The target is a CesT family type III secretion system chaperone from Lacisediminimonas.

Target sequence: MSWIEQSIKQFGRSVGISSLAFDGDGALRLGTGSGGTIELHHQHELSPPALLIIVSELVGFNRAARLRAALRLADFRQQAVSPLHVALDGDQLVLATRMDERAFSHPALESVLDQLDRLHLHIAERG

Starting nanobody, numbered sequentially along the chain: QVQLVESGGGLVQPGRSLRLSCAASGYDIRLNAMAWYRQAPGKQRELVASIYRYGITEYADSVKGRFTISRDNGKNTVYLQMNSLKPEDTAVYYCNVGGSDYWGQGTQVTVSS

This is the structural model for those sequences.
Amino acid sequence: MSWIEQSIKQFGRSVGISSLAFDGDGALRLGTGSGGTIELHHQHELSPPALLIIVSELVGFNRAARLRAALRLADFRQQAVSPLHVALDGDQLVLATRMDERAFSHPALESVLDQLDRLHLHIAERG
Amino acid sequence: QVQLVESGGGLVQPGRSLRLSCAASGYDIRLNAMAWYRQAPGKQRELVASIYRYGITEYADSVKGRFTISRDNGKNTVYLQMNSLKPEDTAVYYCNVGGSDYWGQGTQVTVSS
């Protein structure tokens, strides 16, 4: 079992999901129950290979204001998450970052997820 | 499906304490950040405290040192311990799944002599 697979198993235990694993396309998706998602994509084809980590949240009204706030936050930086990718996908505000697979671990994943969660909260405050 | 129910509000004298609870159903609070907001009459809703997956917390400057956010994952419940309450803390307090449109209906806190 690779360190990436072990890290995903540890993450699954921390959120109460014993069977969490990448599918055959190297993707993993969790619904958060609030209309949001957590996604991971293991991008084996990159050099070096990377993990794309995505947190999306359902946004209601003021989507344009939320996108603008997100872009302002991405524009500065001393972000703990670098690079930060921002998009709207329908009613979802998408925040994502990419991590070299050699840096991937359970603690690293959870640190990134906390930072993306924090950004979503701060964006919601400004939107 | 997702329901957040706040409780624990009330009328108290300045300097007293209250503990607010937010019981979640249809949602596992381990999956995202949780937050408390408040809205005083005639004012915009403001973030009071947030708690992240590994227990990192953030507070509004006006409540630092007096309020403590915590969670009990086993009870799927988030708490706000409010100490040294002041009249300016009077507001409806809302629980929120961080960054989402999911809110509770709120619980009133009134701090008055």

Every structure and binding outcome here is a computer prediction, and none has been measured.

We begin in the nanobody's CDR3 with Gly99→Asn. The glycine grazes the target's Glu57, Arg66, His120, Leu121 and Ala124. The mutant ranks lower, and no reliable bound structure emerges. Perhaps a side chain crowds this spot, or the loop needs glycine's flexibility.

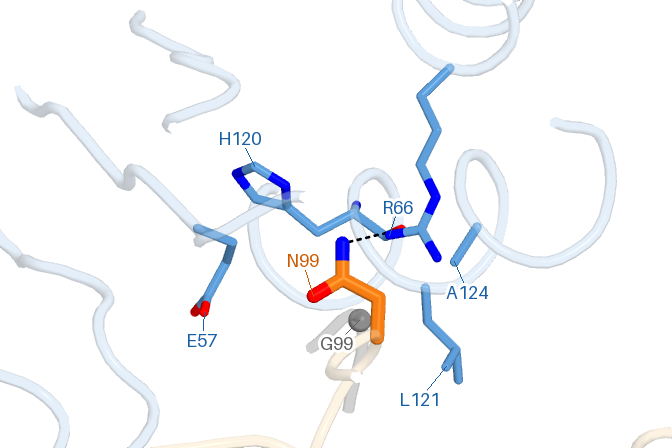
Gly99→Asn near target Glu57, Arg66 and His120, with the old residue in gray, the new in orange and the target's residues in blue. Here and below, any dashes link polar atoms that lie close in one sampled model; a bond that most other predictions lack is treated as absent in the text.

Next door, Gly98→Phe replaces a glycine in faint contact with the target's Glu57 and Leu121. This is predicted to be deleterious, and the nanobody cannot be placed with confidence. The ring may need more room than there is.

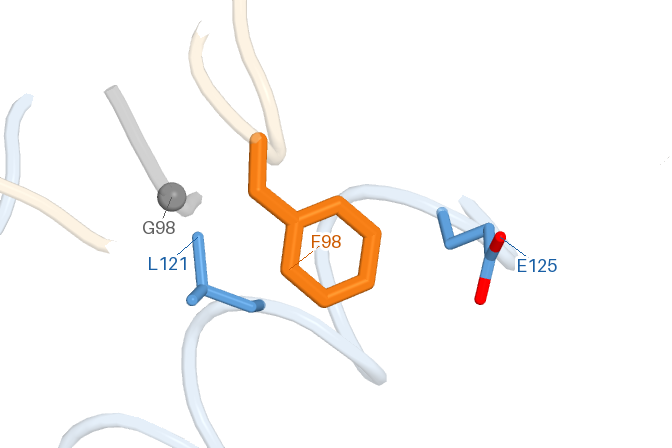
Gly98→Phe with target Leu121 and Glu125.

Now we pair Glu58→Asp with Gly99→Arg. Glu58, in CDR2, packs and forms a salt bridge with the target's Arg118 and hydrogen-bonds to its His122, while Gly99 makes only glancing contacts. The pair is predicted to be neutral. Asp58 keeps Arg118 but loses His122, and Arg99 forms a salt bridge with the target's Glu57. Either both mutations matter little or their effects cancel.

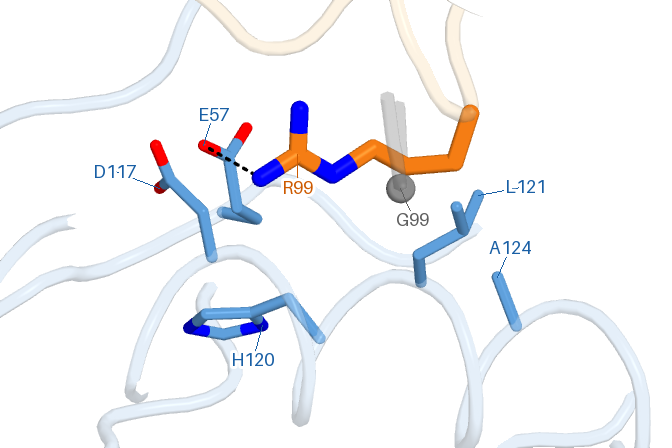
Gly99→Arg with target Glu57, Asp117 and His120.

Tyr54→Trp enlarges a CDR2 ring that rests on the target's Glu110 and Asp114. It ranks worse, leaving the binding mode uncertain. Tryptophan's double ring is plausibly too bulky against this helix.

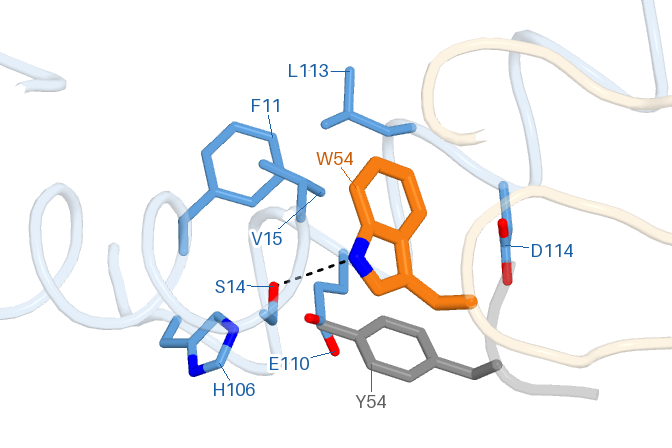
Tyr54→Trp with target Phe11, Glu110 and Asp114.

With Gly98→Tyr, we return to the glycine that skims the target's Glu57 and Leu121. The mutation is expected to reduce affinity, and again yields no trustworthy complex. A hydroxyl probably does nothing to relieve the ring's bulk.

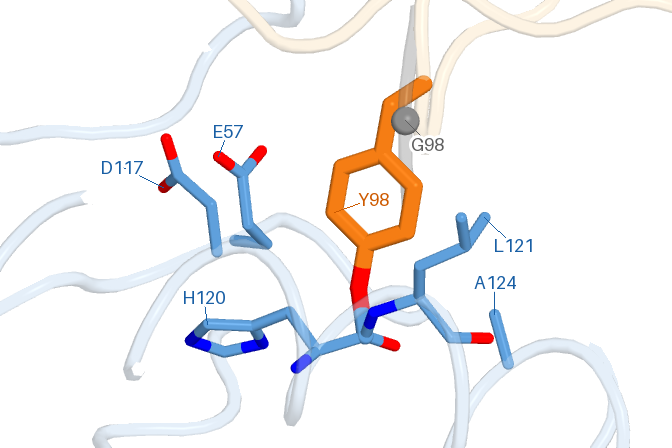
Gly98→Tyr with target Glu57, Asp117 and Leu121.

What about Glu58→Asp alone, shortening the acid that reaches the target's Arg118 and His122? It ranks far higher and becomes the best design so far. The Arg118 salt bridge survives, though the His122 bond goes. In CDR1, Asn32 gains hydrogen bonds to the target's Thr32, and Ala33 settles against its Asp117. The shorter acid may let the whole nanobody seat better. It also appears that Arg99 cancelled this gain in the earlier pair.

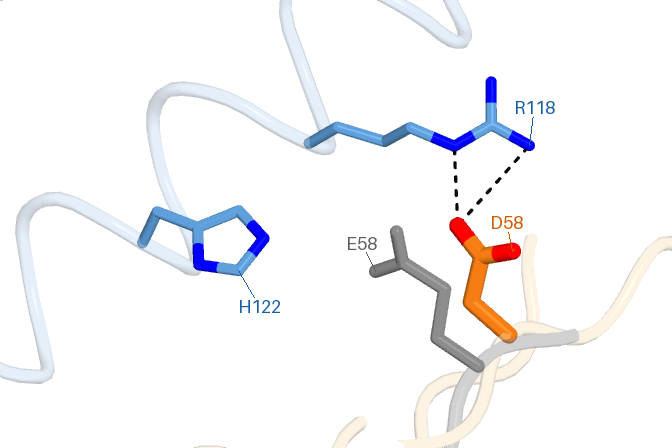
Glu58→Asp with target Arg118 and His122.

Keeping Asp58, we try Gly99→Tyr, where the glycine's backbone now hydrogen-bonds to the target's Arg66. The mutant ranks lower. Tyrosine preserves that bond, adds others to the target's Glu57 and Asp117, and lies against His120 and Leu121. But the nanobody's Ala33 and Ala35 lose their packing, and Asn32 loses a bond to the target's Thr32. The ring seems to gain its contacts at CDR1's expense.

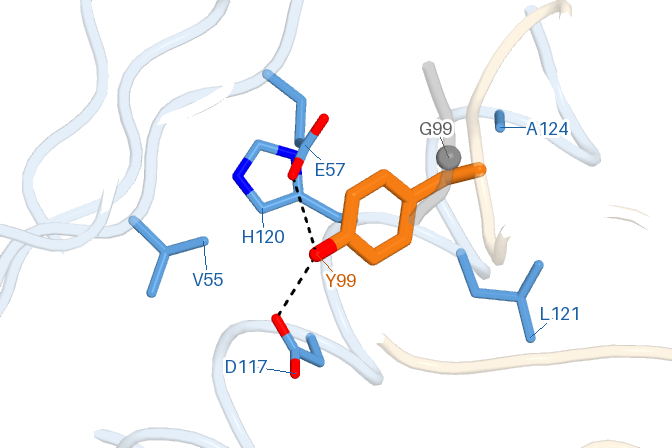
Gly99→Tyr with target Glu57, Asp117, His120 and Leu121.

Ser100→Asn alters a CDR3 serine that only brushes the target's Glu57, Leu58 and Arg66. This is predicted to be strongly beneficial, and we carry it forward. The backbone of Asn100 hydrogen-bonds to the target's Arg66. Neighboring Asp101 gains packing against the target's Asn62 while losing bonds to the Gly60 and Phe61 backbone. Asparagine may favor a better loop shape, though the contacts alone hardly explain so large a gain.

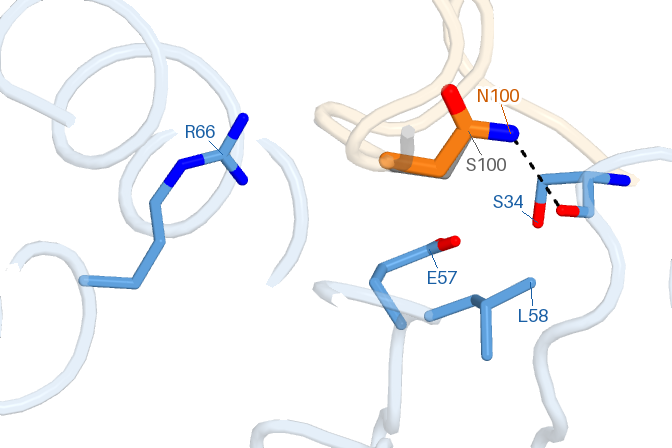
Ser100→Asn with target Ser34, Leu58 and Arg66.

With Asn100 in place, we revisit Gly99→Tyr, the glycine still bonded through its backbone to the target's Arg66. This time the mutant ranks far worse. The ring lies against the target's Glu57, His120 and Leu121 without side-chain hydrogen bonds, and the nanobody's Ala35 and Tyr37 lose their hold on Leu121. Filling this space again appears to displace useful contacts.

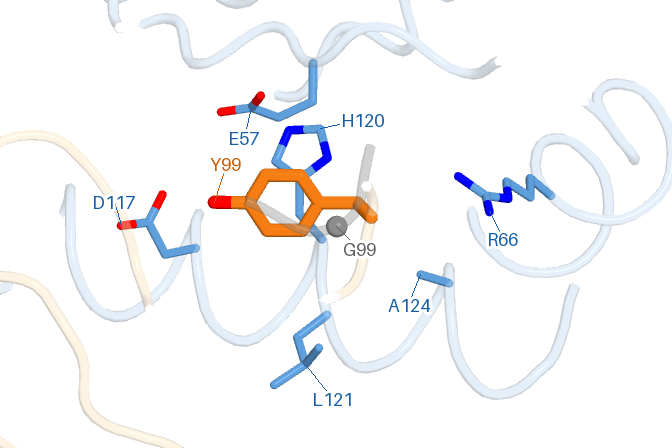
Gly99→Tyr in the Asn100 design, with target Arg66, His120 and Leu121.

Asn32→Pro and Ala35→Phe come together in CDR1. Asn32 hydrogen-bonds to the target's Thr32 and Ser34, and Ala35 sits against its Leu121. The pair is expected to reduce affinity sharply, and no dependable binding mode is found. Proline cannot make the amide's bonds, and phenylalanine may crowd Leu121, but we cannot apportion the blame.

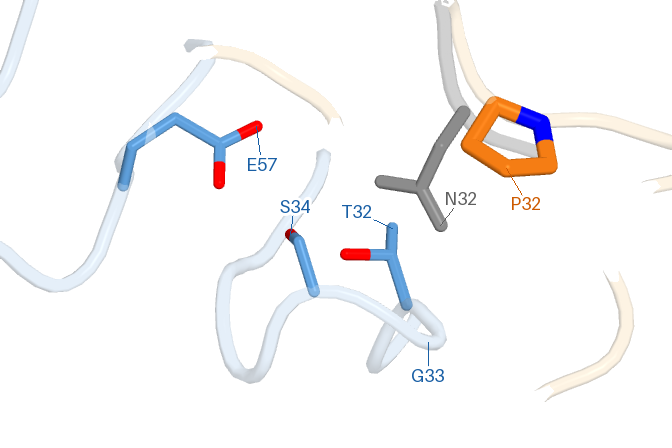
Asn32→Pro, overlaid on the earlier design's pose, with target Thr32, Gly33 and Ser34.

Tyr54→Phe removes the hydroxyl from a ring now touching the target's Phe11 and Glu110. Its predicted effect is neutral, so tyrosine stays. Phenylalanine keeps both contacts and adds the target's Val15 and Leu113. The hydroxyl looks dispensable, and the extra hydrophobic contact brings no evident benefit.

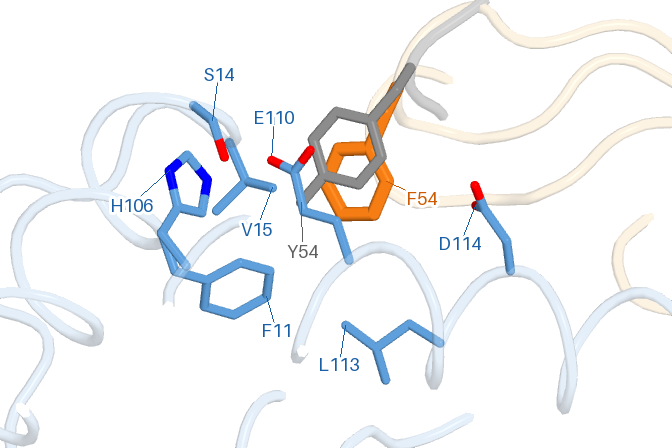
Tyr54→Phe with target Phe11, Val15, Glu110 and Leu113.

Beside it, Arg53→Lys changes the residue that forms a salt bridge with the target's Asp117. The mutant ranks far lower, with no convincing placement on the target. Lysine retains the charge, so arginine's reach and its flat, hydrogen-bonding tip are likely what matter.

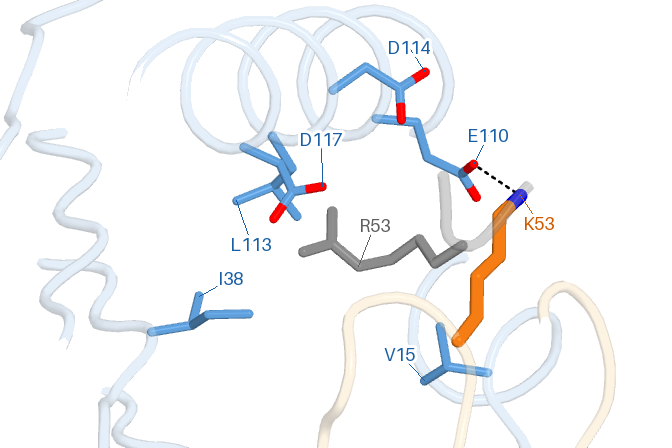
Arg53→Lys with target Leu113, Asp114 and Asp117.

Val97→Tyr enlarges a CDR3 residue resting on the target's Ser34. It is predicted to be deleterious. Tyrosine packs against the target's Thr32 and Ser34 and bonds to the Thr32 backbone, but the nanobody's Asn32 loses its bond to Ser34. The ring may be competing with Asn32 for the same patch.

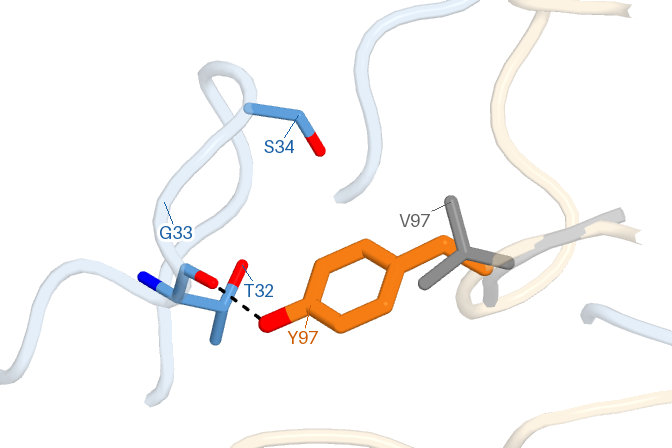
Val97→Tyr with target Thr32, Gly33 and Ser34.

Now we combine Tyr54→Gln and Asp101→Asn. Tyr54 leans on the target's Phe11 and Glu110. Asp101 pairs backbones with the target's Leu58, touches Val59, bonds to Asn62 and forms a salt bridge with Arg66. The combination is expected to enhance affinity, making it the best design so far. Gln54 hydrogen-bonds to Glu110. Asn101 keeps the Leu58 pairing, gives up Asn62, and hydrogen-bonds to Arg66 and the Val59 backbone. Neutral amides may suit both polar sites, but neither mutation is tested alone.

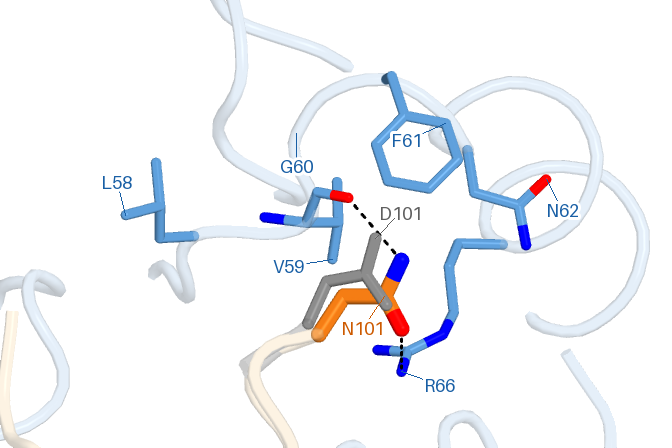
Asp101→Asn with target Leu58, Val59, Asn62 and Arg66.

From there, Asn100→Ser restores the original residue. The asparagine now lies against the target's Ser34 and bonds to its backbone, besides holding Arg66. The reversion ranks worse. Serine keeps only the backbone bond to Arg66, and the nanobody's Asn32 loses its bonds to the target's Gly33 and Ser34 backbone. This suggests that Asn100 helps hold both CDR3 and CDR1 against that target loop.

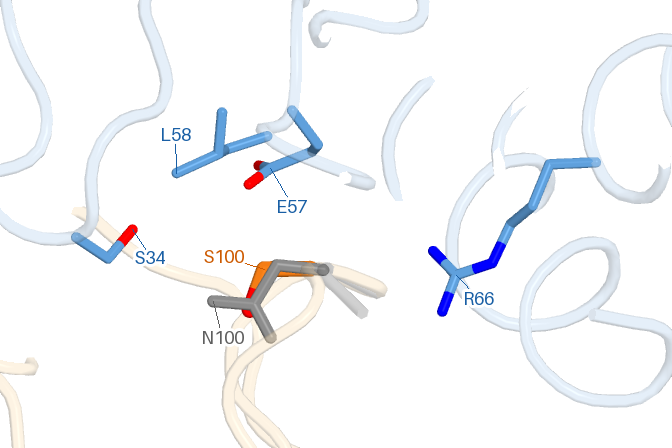
Asn100→Ser with target Ser34, Glu57 and Arg66.

Gly98→Val puts a branched side chain where glycine lightly meets the target's Ser34, Glu57, His120 and Leu121. It is predicted to be strongly deleterious. Valine packs against His120 and Leu121, but the nanobody's Asn32 loses its bonds to the target's Gly33 and Ser34. Together with the two aromatic mutants, this suggests that even modest bulk here disturbs the fit.

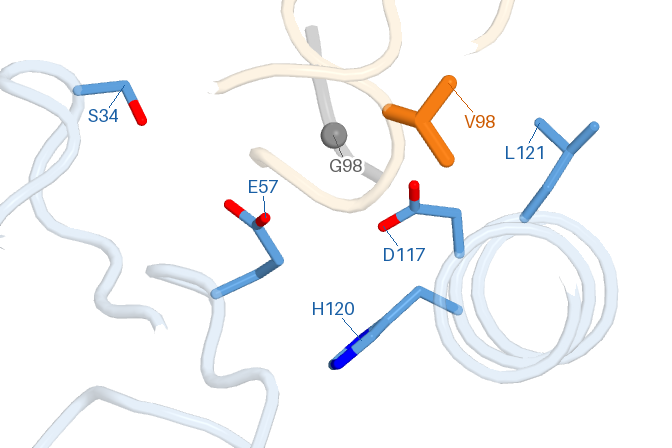
Gly98→Val with target Ser34, His120 and Leu121.

The best design overall carries Tyr54→Gln, Glu58→Asp, Ser100→Asn and Asp101→Asn. It ranks far higher than the start, and its interface is predicted with confidence.

Final sequence: QVQLVESGGGLVQPGRSLRLSCAASGYDIRLNAMAWYRQAPGKQRELVASIYRQGITDYADSVKGRFTISRDNGKNTVYLQMNSLKPEDTAVYYCNVGGNNYWGQGTQVTVSS

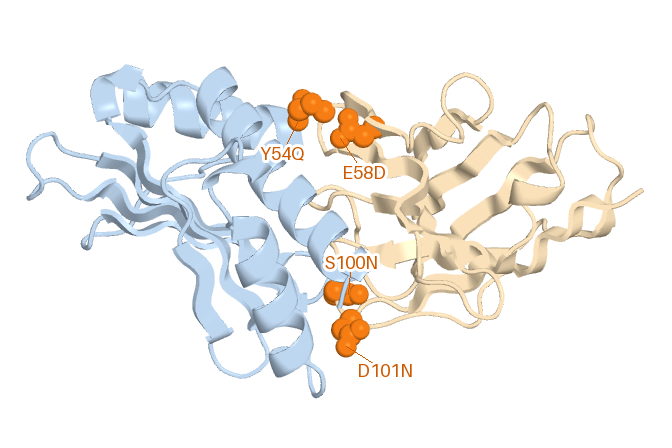
The final complex, with the target in pale blue, the nanobody in pale orange and the mutated side chains as orange spheres.

So what does this target want? Along its helix from Glu110 to Glu125, the predictions favor arginine at nanobody position 53 for Asp117, and the short acid aspartate at 58 for Arg118. The nanobody's Ala33, Ala35, Tyr37, Leu47 and Tyr52 also line this helix, largely around Leu121, though none was varied alone. Position 54 accepts tyrosine or phenylalanine, and glutamine is favored there when paired with Asn101.

Around the target's Thr32 to Ser34, and from its Leu58 to Arg66, the predictions favor hydrogen bonds from compact amides: the nanobody's Asn32, Asn100 and Asn101. The individual evidence is clearest for Asn100.

They also favor keeping glycine at nanobody positions 98 and 99 and valine at 97, while avoiding lysine at 53, tryptophan at 54, and Pro32 combined with Phe35. In these models, a larger side chain in the 97 to 99 stretch can gain contacts yet still rank worse, apparently by costing CDR1 its own.